# Substitutions in a nanobody designed against a YwqK family antitoxin

The target is a YwqK family toxin-antitoxin system antitoxin from Flavobacteriia: MYNYNSIHKALAVGIVLAWVMFHFFTREKNDLKYNNGKPIRTGEVVENLNEGQWVWYHPNGAKNIVGNYHKGKREGVWTIYDSLGQIKMKSNYQNNLLNGEQVYFDQNGKVARTLLYKNDQVVGSH

The starting nanobody: QVQLQESGGGLVQPGGSLRLSCAASGTTYNGYPSGWYRQAPGKERELVASIDFLGTTYYAESVEGRFTISRDNVKNTLYLQMNSLKPEDTAMYYCRDLYTDSWGQGTQVTVSS

Folding the sequences together gives this model.
Amino acid sequence: MYNYNSIHKALAVGIVLAWVMFHFFTREKNDLKYNNGKPIRTGEVVENLNEGQWVWYHPNGAKNIVGNYHKGKREGVWTIYDSLGQIKMKSNYQNNLLNGEQVYFDQNGKVARTLLYKNDQVVGSH
Amino acid sequence: QVQLQESGGGLVQPGGSLRLSCAASGTTYNGYPSGWYRQAPGKERELVASIDFLGTTYYAESVEGRFTISRDNVKNTLYLQMNSLKPEDTAMYYCRDLYTDSWGQGTQVTVSS
Repeated sequence: MYNYNSIHKALAVGIVLAWVMFHFFTREKNDLKYNNGKPIRTGEVVENLNEGQWVWYHPNGAKNIVGNYHKGKREGVWTIYDSLGQIKMKSNYQNNLLNGEQVYFDQNGKVARTLLYKNDQVVGSH
Repeated sequence: QVQLQESGGGLVQPGGSLRLSCAASGTTYNGYPSGWYRQAPGKERELVASIDFLGTTYYAESVEGRFTISRDNVKNTLYLQMNSLKPEDTAMYYCRDLYTDSWGQGTQVTVSS
């Protein structure tokens, strides 16, 4: 029971909707993965704010950065790894600010340097 | 909020070279993962190259050996040296801070005879 104009308009709307869905899904996947299909990062968003554990990855799939957000703010220990899985740095955050120790590790996994922060300000070091 | 601004795009003949720059400003930290993406008309945006805190690089197969990513942490600037350019490299190129998920507005690269 459709006239020619109604069928044409329905097809056009369907094409636009399919195009929008394709771009939404395709854009999200491309931006979150390396070309080898491995993830660049993972993490949850609750009420448009980062929440819980977030992980960034090296292209080989090894962890690069691991840390936690609470209501979009960095909290607790944030760790940086090299592509072989060795820890290179740990930082302490409170309410998105460096607060506590930031520790650097040498190639043997031993502490090489420690900075002490209070609200993003270095207040001590070794 | 990292603010990213690309420059260095333009029109070049096949076989030519361009160097893209991406200046970062705002409350950024140096050395965290950054990369270049490109999008040609009618194609998906793709990761071209990335570099992490430790200087470890990644390249898409289509550009490996021709493109070089680098970073100057003093200037907070990310670079993409593009050599031996092909018409297939024609695209809008974007820099991205992979840590803060910030994007630049893009710079056009056109490779045409």

The site spans a helical stretch of the target around Asp31, loops carrying Tyr34, Arg41 and Pro59, and strands that present Trp56, Ile65, Trp78 and Ile80. The nanobody meets it with all three CDRs and several framework residues. Numbering runs sequentially along each chain, with no antibody scheme.

Every structure and every change in binding described here is a prediction, not a measurement. Each mutant is compared with the parent, the best design up to that point.

## Mutant 1

Tyr58→His, in CDR2, gives a predicted loss. The parent's tyrosine lies against target Tyr34 and Pro59 and hydrogen-bonds to the backbone of Asn35. The mutant cannot be placed reliably, perhaps because the smaller, more polar ring covers this patch poorly.

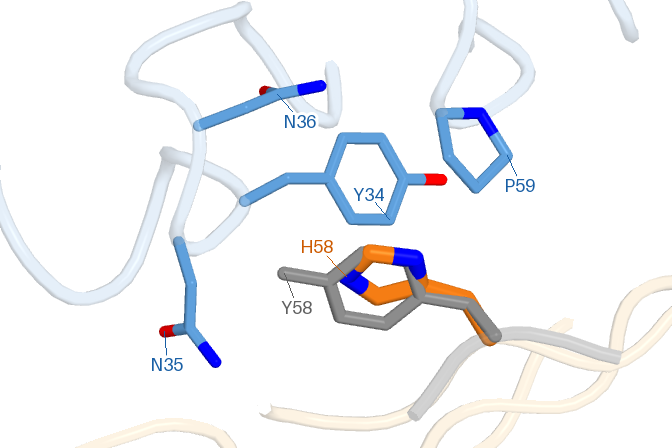
Tyr58→His near target Tyr34, Asn35 and Pro59, with the old side chain gray, the new one orange and target residues blue. Here and below, any dashes link polar atoms that lie close in one sampled model; the discussion ignores those that don't recur across predictions.

## Mutant 2

Leu54→Ala/Tyr58→Phe/Arg96→Lys is much less likely to bind, by the model. In the parent, CDR2 Leu54 touches target Asp82 and Lys88, and CDR3 Arg96 hydrogen-bonds to the backbone of Asp31. The mutant shortens one, replaces the other's guanidinium with an amine and removes the Tyr58 hydroxyl. Its position is uncertain, and the effects cannot be separated.

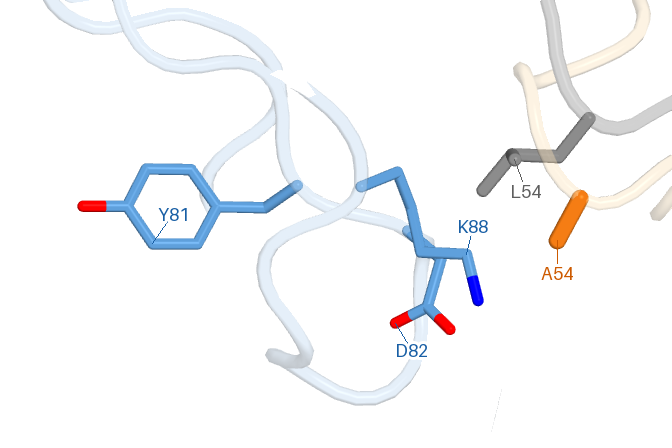
Leu54→Ala beside target Asp82 and Lys88.

## Mutant 3

Tyr58→Arg/Tyr99→Arg/Asp101→Thr brings a large predicted loss. In CDR3, Tyr99 rests on target Trp56 and Trp78 and hydrogen-bonds to Arg74, while Asp101 forms a salt bridge with Arg41. No dependable complex emerges. Trading two rings for arginines and removing an acid plausibly suits this aromatic, arginine-flanked surface badly.

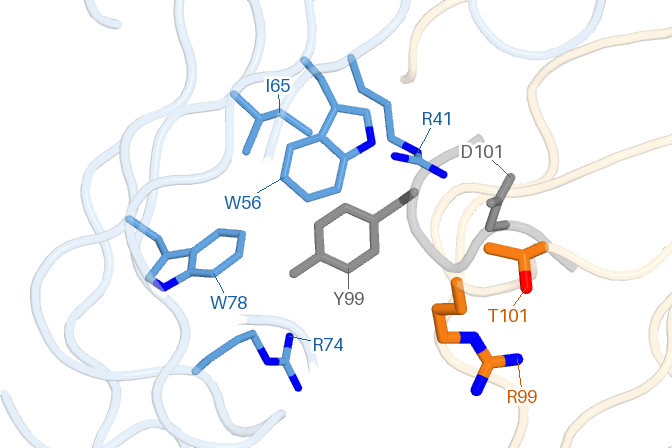
Tyr99→Arg/Asp101→Thr laid onto the parent's pose, with target Arg41, Trp56, Arg74 and Trp78.

## Mutant 4

With Pro33→Glu/Tyr58→His/Tyr99→Phe, the predicted loss is large. CDR1 Pro33 normally touches target Ile65, an awkward neighbour for a charge. The histidine is already unfavorable alone, and without a trustworthy structure the other two substitutions cannot be judged individually.

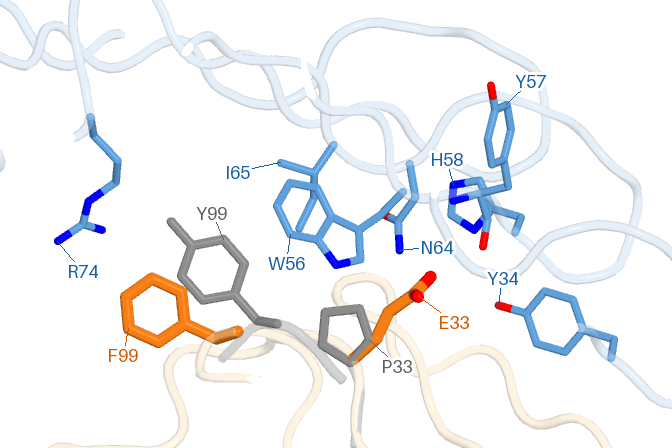
Tyr99→Phe/Pro33→Glu laid onto the parent's pose, near target Tyr34, Trp56, Ile65 and Arg74.

## Mutant 5

Asp52→Gly/Leu54→Ala makes binding far less likely, by the model. The pair takes away the groups that hydrogen-bond to target His58 and reach Asp82 and Lys88. The mutant finds no settled placement; glycine may also loosen CDR2.

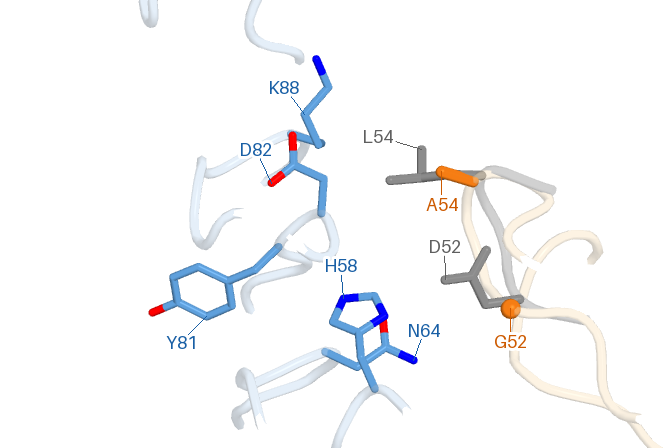
Leu54→Ala/Asp52→Gly laid onto the parent's pose, with target His58, Asp82 and Lys88.

## Mutant 6

Pro33→Phe/Tyr58→Val also gives a large predicted loss. It adds bulk beside target Ile65 and removes the ring that covers Tyr34 and Pro59. A short, branched valine probably cannot span that surface, but the uncertain structure leaves the cause open.

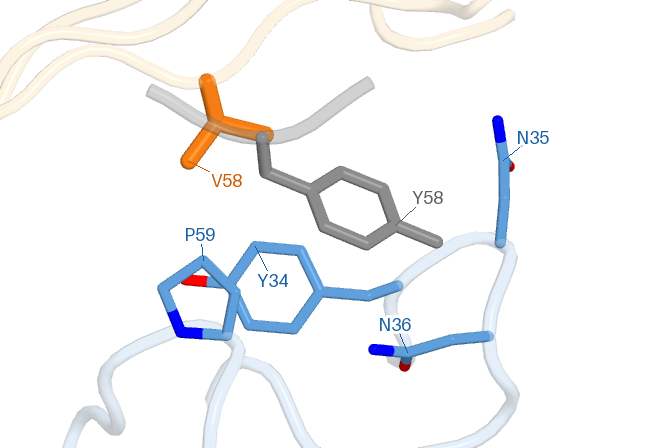
Tyr58→Val near target Tyr34, Asn35 and Pro59.

## Mutant 7

Asn30→Ile/Tyr99→Phe yields a predicted gain and becomes the parent. Binder position 30, in CDR1, has no lasting target contact before or after. Phe99 gives up the hydrogen bond to target Arg74, keeps Trp56 and Trp78, and now touches Ile65. A wholly nonpolar ring may suit this hydrophobic cluster, although neither substitution is tested alone.

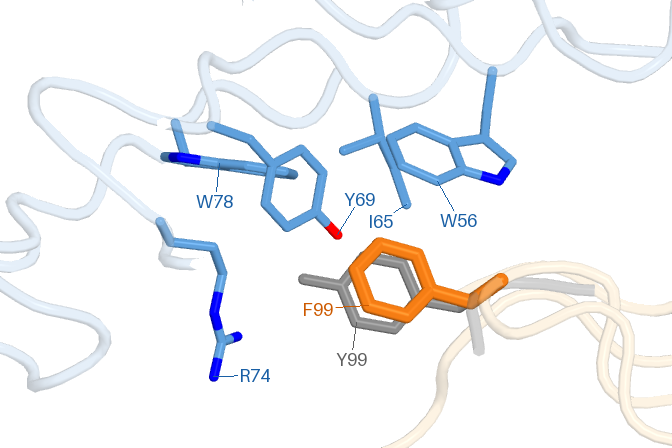
Tyr99→Phe among target Trp56, Ile65, Arg74 and Trp78.

## Mutant 8

Tyr58→Phe leaves the nanobody less likely to bind, by the model. In this parent Tyr58 contacts only target Pro59, and phenylalanine does the same. Elsewhere, binder Tyr32 loses the hydrogen bond it makes to target Arg74 in this parent, so the cost may be indirect.

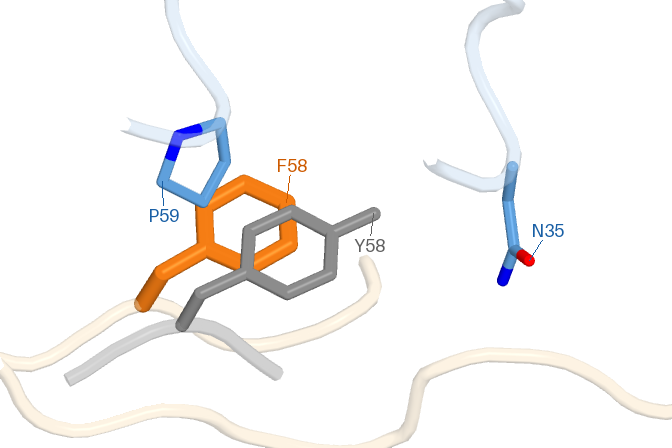
Tyr58→Phe beside target Asn35 and Pro59.

## Mutant 9

Tyr32→Phe/Pro33→Tyr/Leu98→Ala results in a predicted loss. In CDR1, Phe32 exchanges the Arg74 hydrogen bond for contact with target Ile80 and Met89. Tyr33 keeps Ile65, reaches Ile40 and Asn64, and hydrogen-bonds to Tyr34. In CDR3, Ala98 retains a backbone hydrogen bond to Trp56 and leans on that residue, but lets go of Ile40.

Binder Phe99 also gains contact with target Arg74, while Arg96 loses its bond to the Asp31 backbone. The new contacts apparently do not repay those given up.

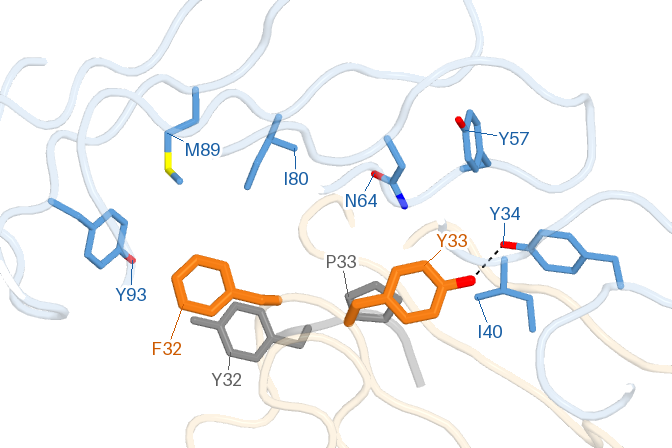
Pro33→Tyr/Tyr32→Phe with target Tyr34, Ile40, Asn64, Ile80 and Met89.

## Mutant 10

Phe99→Gln/Asp101→Ala is far less likely to bind, by the model. A polar amide replaces the ring among target Trp56, Ile65 and Trp78, and alanine cannot pair with Arg41. Either change could explain why the complex is poorly defined.

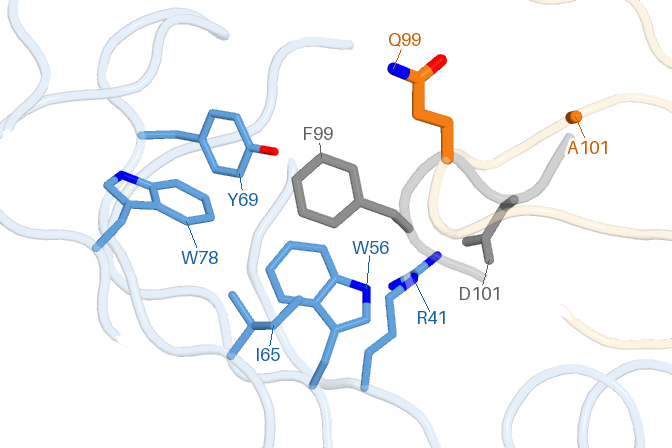
Phe99→Gln/Asp101→Ala laid onto the parent's pose, with target Arg41, Trp56, Ile65 and Trp78.

## Mutant 11

For Asp52→Thr/Phe99→Leu, the model predicts a large loss. The nanobody shifts, and Thr52 touches target His58 without the earlier hydrogen bond. Leu99 keeps Trp56 but loses Ile65 and Trp78. Hydrophobicity alone may be insufficient where a broad ring bridges the cluster, though Thr52 could share the cost.

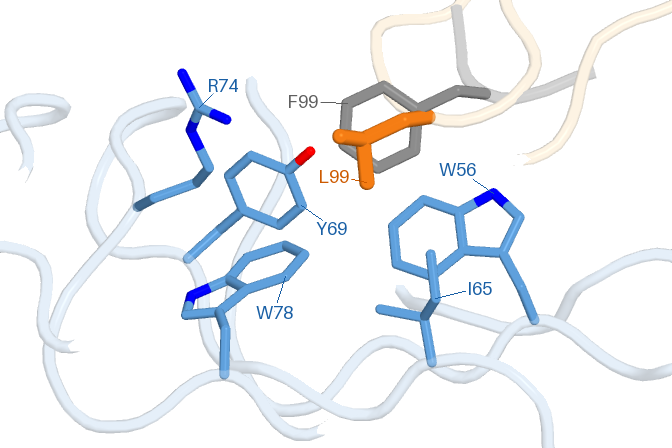
Phe99→Leu near target Trp56, Ile65 and Trp78.

## Mutant 12

Thr56→Val/Leu98→Tyr/Asp101→Gln produces a large predicted loss. Binder Thr56, in CDR2, has no persistent target contact. Tyrosine may crowd the space Leu98 fills beside target Ile40, and glutamine removes the charge facing Arg41. No reliable structure distinguishes these possibilities.

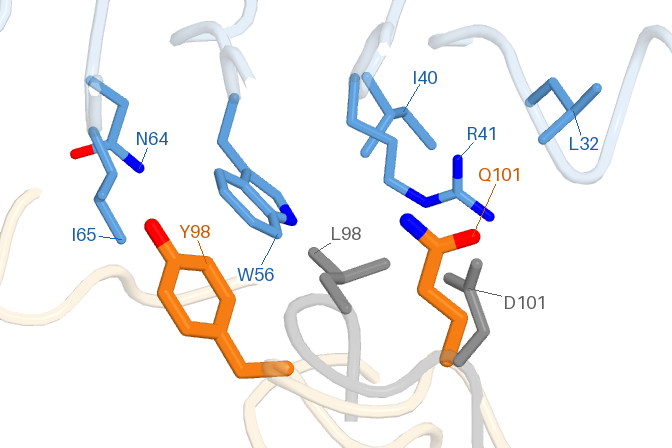
Leu98→Tyr/Asp101→Gln laid onto the parent's pose, with target Ile40, Arg41 and Trp56.

## Mutant 13

Asp101→Asn alone makes binding much less likely, by the model. Asparagine has nearly the shape of aspartate but cannot form the salt bridge with target Arg41. The mutant's placement becomes uncertain, suggesting that this parent depends on the charge pair.

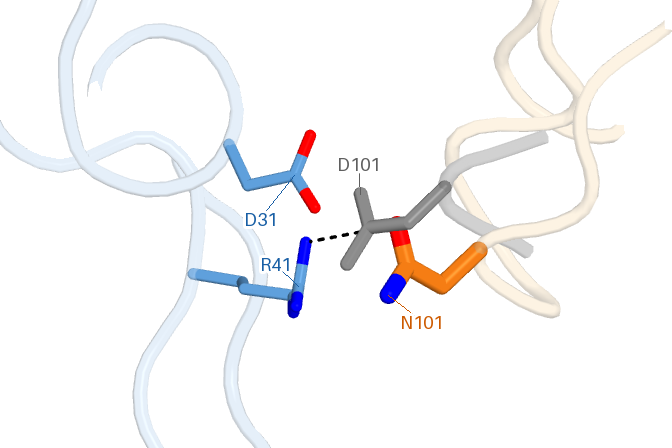
Asp101→Asn near target Asp31 and Arg41.

## Mutant 14

Asp52→Gln/Leu54→Phe/Leu98→Tyr carries a large predicted loss. All three side chains grow, where the parent's residues meet target His58, Asp82 and Lys88, and Ile40, respectively. Crowding is plausible, but the model offers no firm arrangement to confirm it.

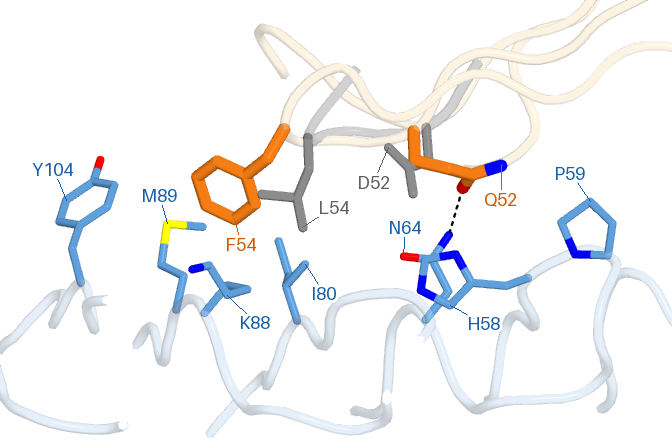
Leu54→Phe/Asp52→Gln with target His58, Pro59, Ile80 and Lys88.

## Mutant 15

Pro33→Phe/Leu54→Gly/Asp101→Asn gives a predicted gain and is carried forward. The nanobody shifts on the target. Phe33 lies against target Tyr34 and Asn64 in place of Ile65, Gly54 leaves Asp82 and Lys88, and Asn101 touches Arg41 without a salt bridge.

Binder Tyr32 now meets target Ile80, and Phe53 reaches Lys88. The hydrogen bonds from Tyr32 to Arg74 and Asp52 to His58 disappear, as does framework Trp103's contact with Asp31. The new seating may rely more on aromatic packing, which could explain why Asn101, costly alone, is tolerated. The gain belongs to the combination.

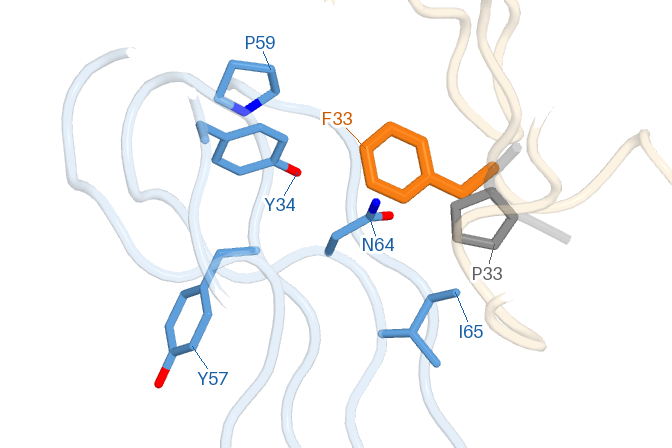
Pro33→Phe among target Tyr34, Asn64 and Ile65.

## Mutant 16

Phe33→Ile/Tyr58→Leu/Arg96→Asn leads to a large predicted loss. It removes the rings facing target Tyr34 and Pro59. It also removes the arginine that, in this parent, salt-bridges target Asp31 and hydrogen-bonds to the backbone of Asn30 and Asp31. The complex is ill defined, and any relief of repulsion from nearby Arg41 seems insufficient.

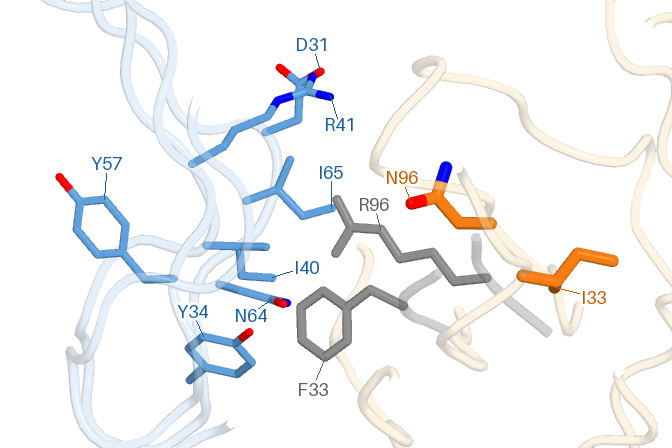
Arg96→Asn/Phe33→Ile with target Asp31, Tyr34, Arg41 and Asn64.

## Mutant 17

Tyr58→Phe/Leu98→Arg is much less likely to bind, by the model. One substitution removes a hydroxyl near target Pro59; the other puts a positive charge against nonpolar Ile40, next to Arg41. That looks like a chemical mismatch, though the mutant has no convincing placement to inspect.

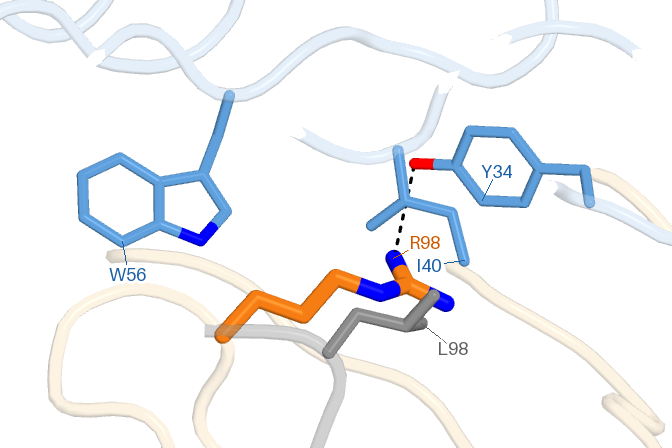
Leu98→Arg near target Tyr34, Ile40 and Trp56.

## Mutant 18

Phe53→Asp, in CDR2, causes a large predicted loss by itself. The parent's ring nestles among target Ile80, Lys88, Met89 and Tyr104. Aspartate might in principle pair with the lysine, but no clear complex results. The patch appears to need nonpolar bulk more than a complementary charge.

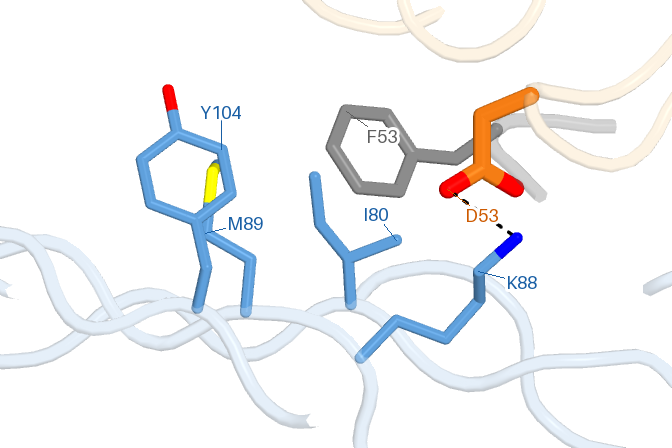
Phe53→Asp among target Ile80, Lys88, Met89 and Tyr104.

## Mutant 19

Tyr58→Phe on the current parent yields a predicted gain and is kept. Either ring rests on target Pro59. In the framework, Arg45 gains a backbone hydrogen bond to target Asn35, and Glu44 loses contact with Thr26.

The local contacts do not explain the reversal from mutant 8, though the shifted seating may matter. The result also points to Leu98→Arg as the liability in mutant 17.

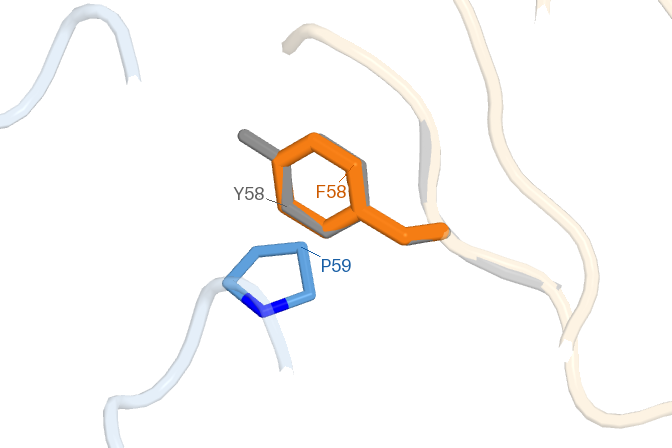
Tyr58→Phe beside target Pro59, with the parent laid onto the new pose.

## The best design

Mutant 19 is the best design overall, with a confidently modelled interface and a large predicted gain over the start. It carries Asn30→Ile/Pro33→Phe/Leu54→Gly/Tyr58→Phe/Tyr99→Phe/Asp101→Asn.

Its sequence: QVQLQESGGGLVQPGGSLRLSCAASGTTYIGYFSGWYRQAPGKERELVASIDFGGTTFYAESVEGRFTISRDNVKNTLYLQMNSLKPEDTAMYYCRDLFTNSWGQGTQVTVSS

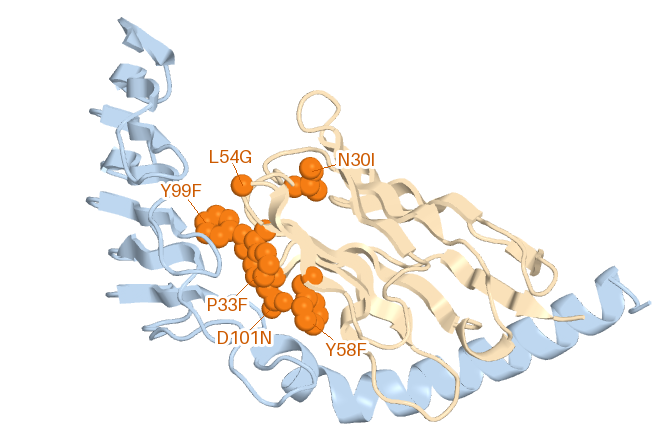
The final complex, with the target pale blue, the nanobody pale orange and side chains that differ from the start as orange spheres.

## What the target wants from a binder

The predictions favor aromatic rings spread across the site. Binder Phe53 covers target Ile80, Lys88, Met89 and Tyr104, and has direct support from a single substitution. Phe99 bridges Trp56, Ile65 and Trp78, while Phe33 meets Tyr34 and Asn64, and Tyr32 meets Ile80. Position 58 favors a six-membered ring against Pro59, with the choice of tyrosine or phenylalanine depending on the rest of the design.

Around these rings, the favored design keeps Leu98 against target Ile40 and Arg96 paired with Asp31, although Arg96 is only ever replaced in combinations. Backbone hydrogen bonds tie binder positions 98 and 99 to target Trp56, and framework positions 45 and 47 to Asn35. Binder Glu44 forms a salt bridge with target Lys29.

The predictions argue against an acid at 53, arginine at 98, and combinations that remove the rings at 58 or 99. They favor keeping an acid at 101 opposite target Arg41 in the earlier seating, and accept asparagine there only alongside Phe33 and Gly54. Once the nanobody shifts, an earlier verdict on a substitution may no longer hold.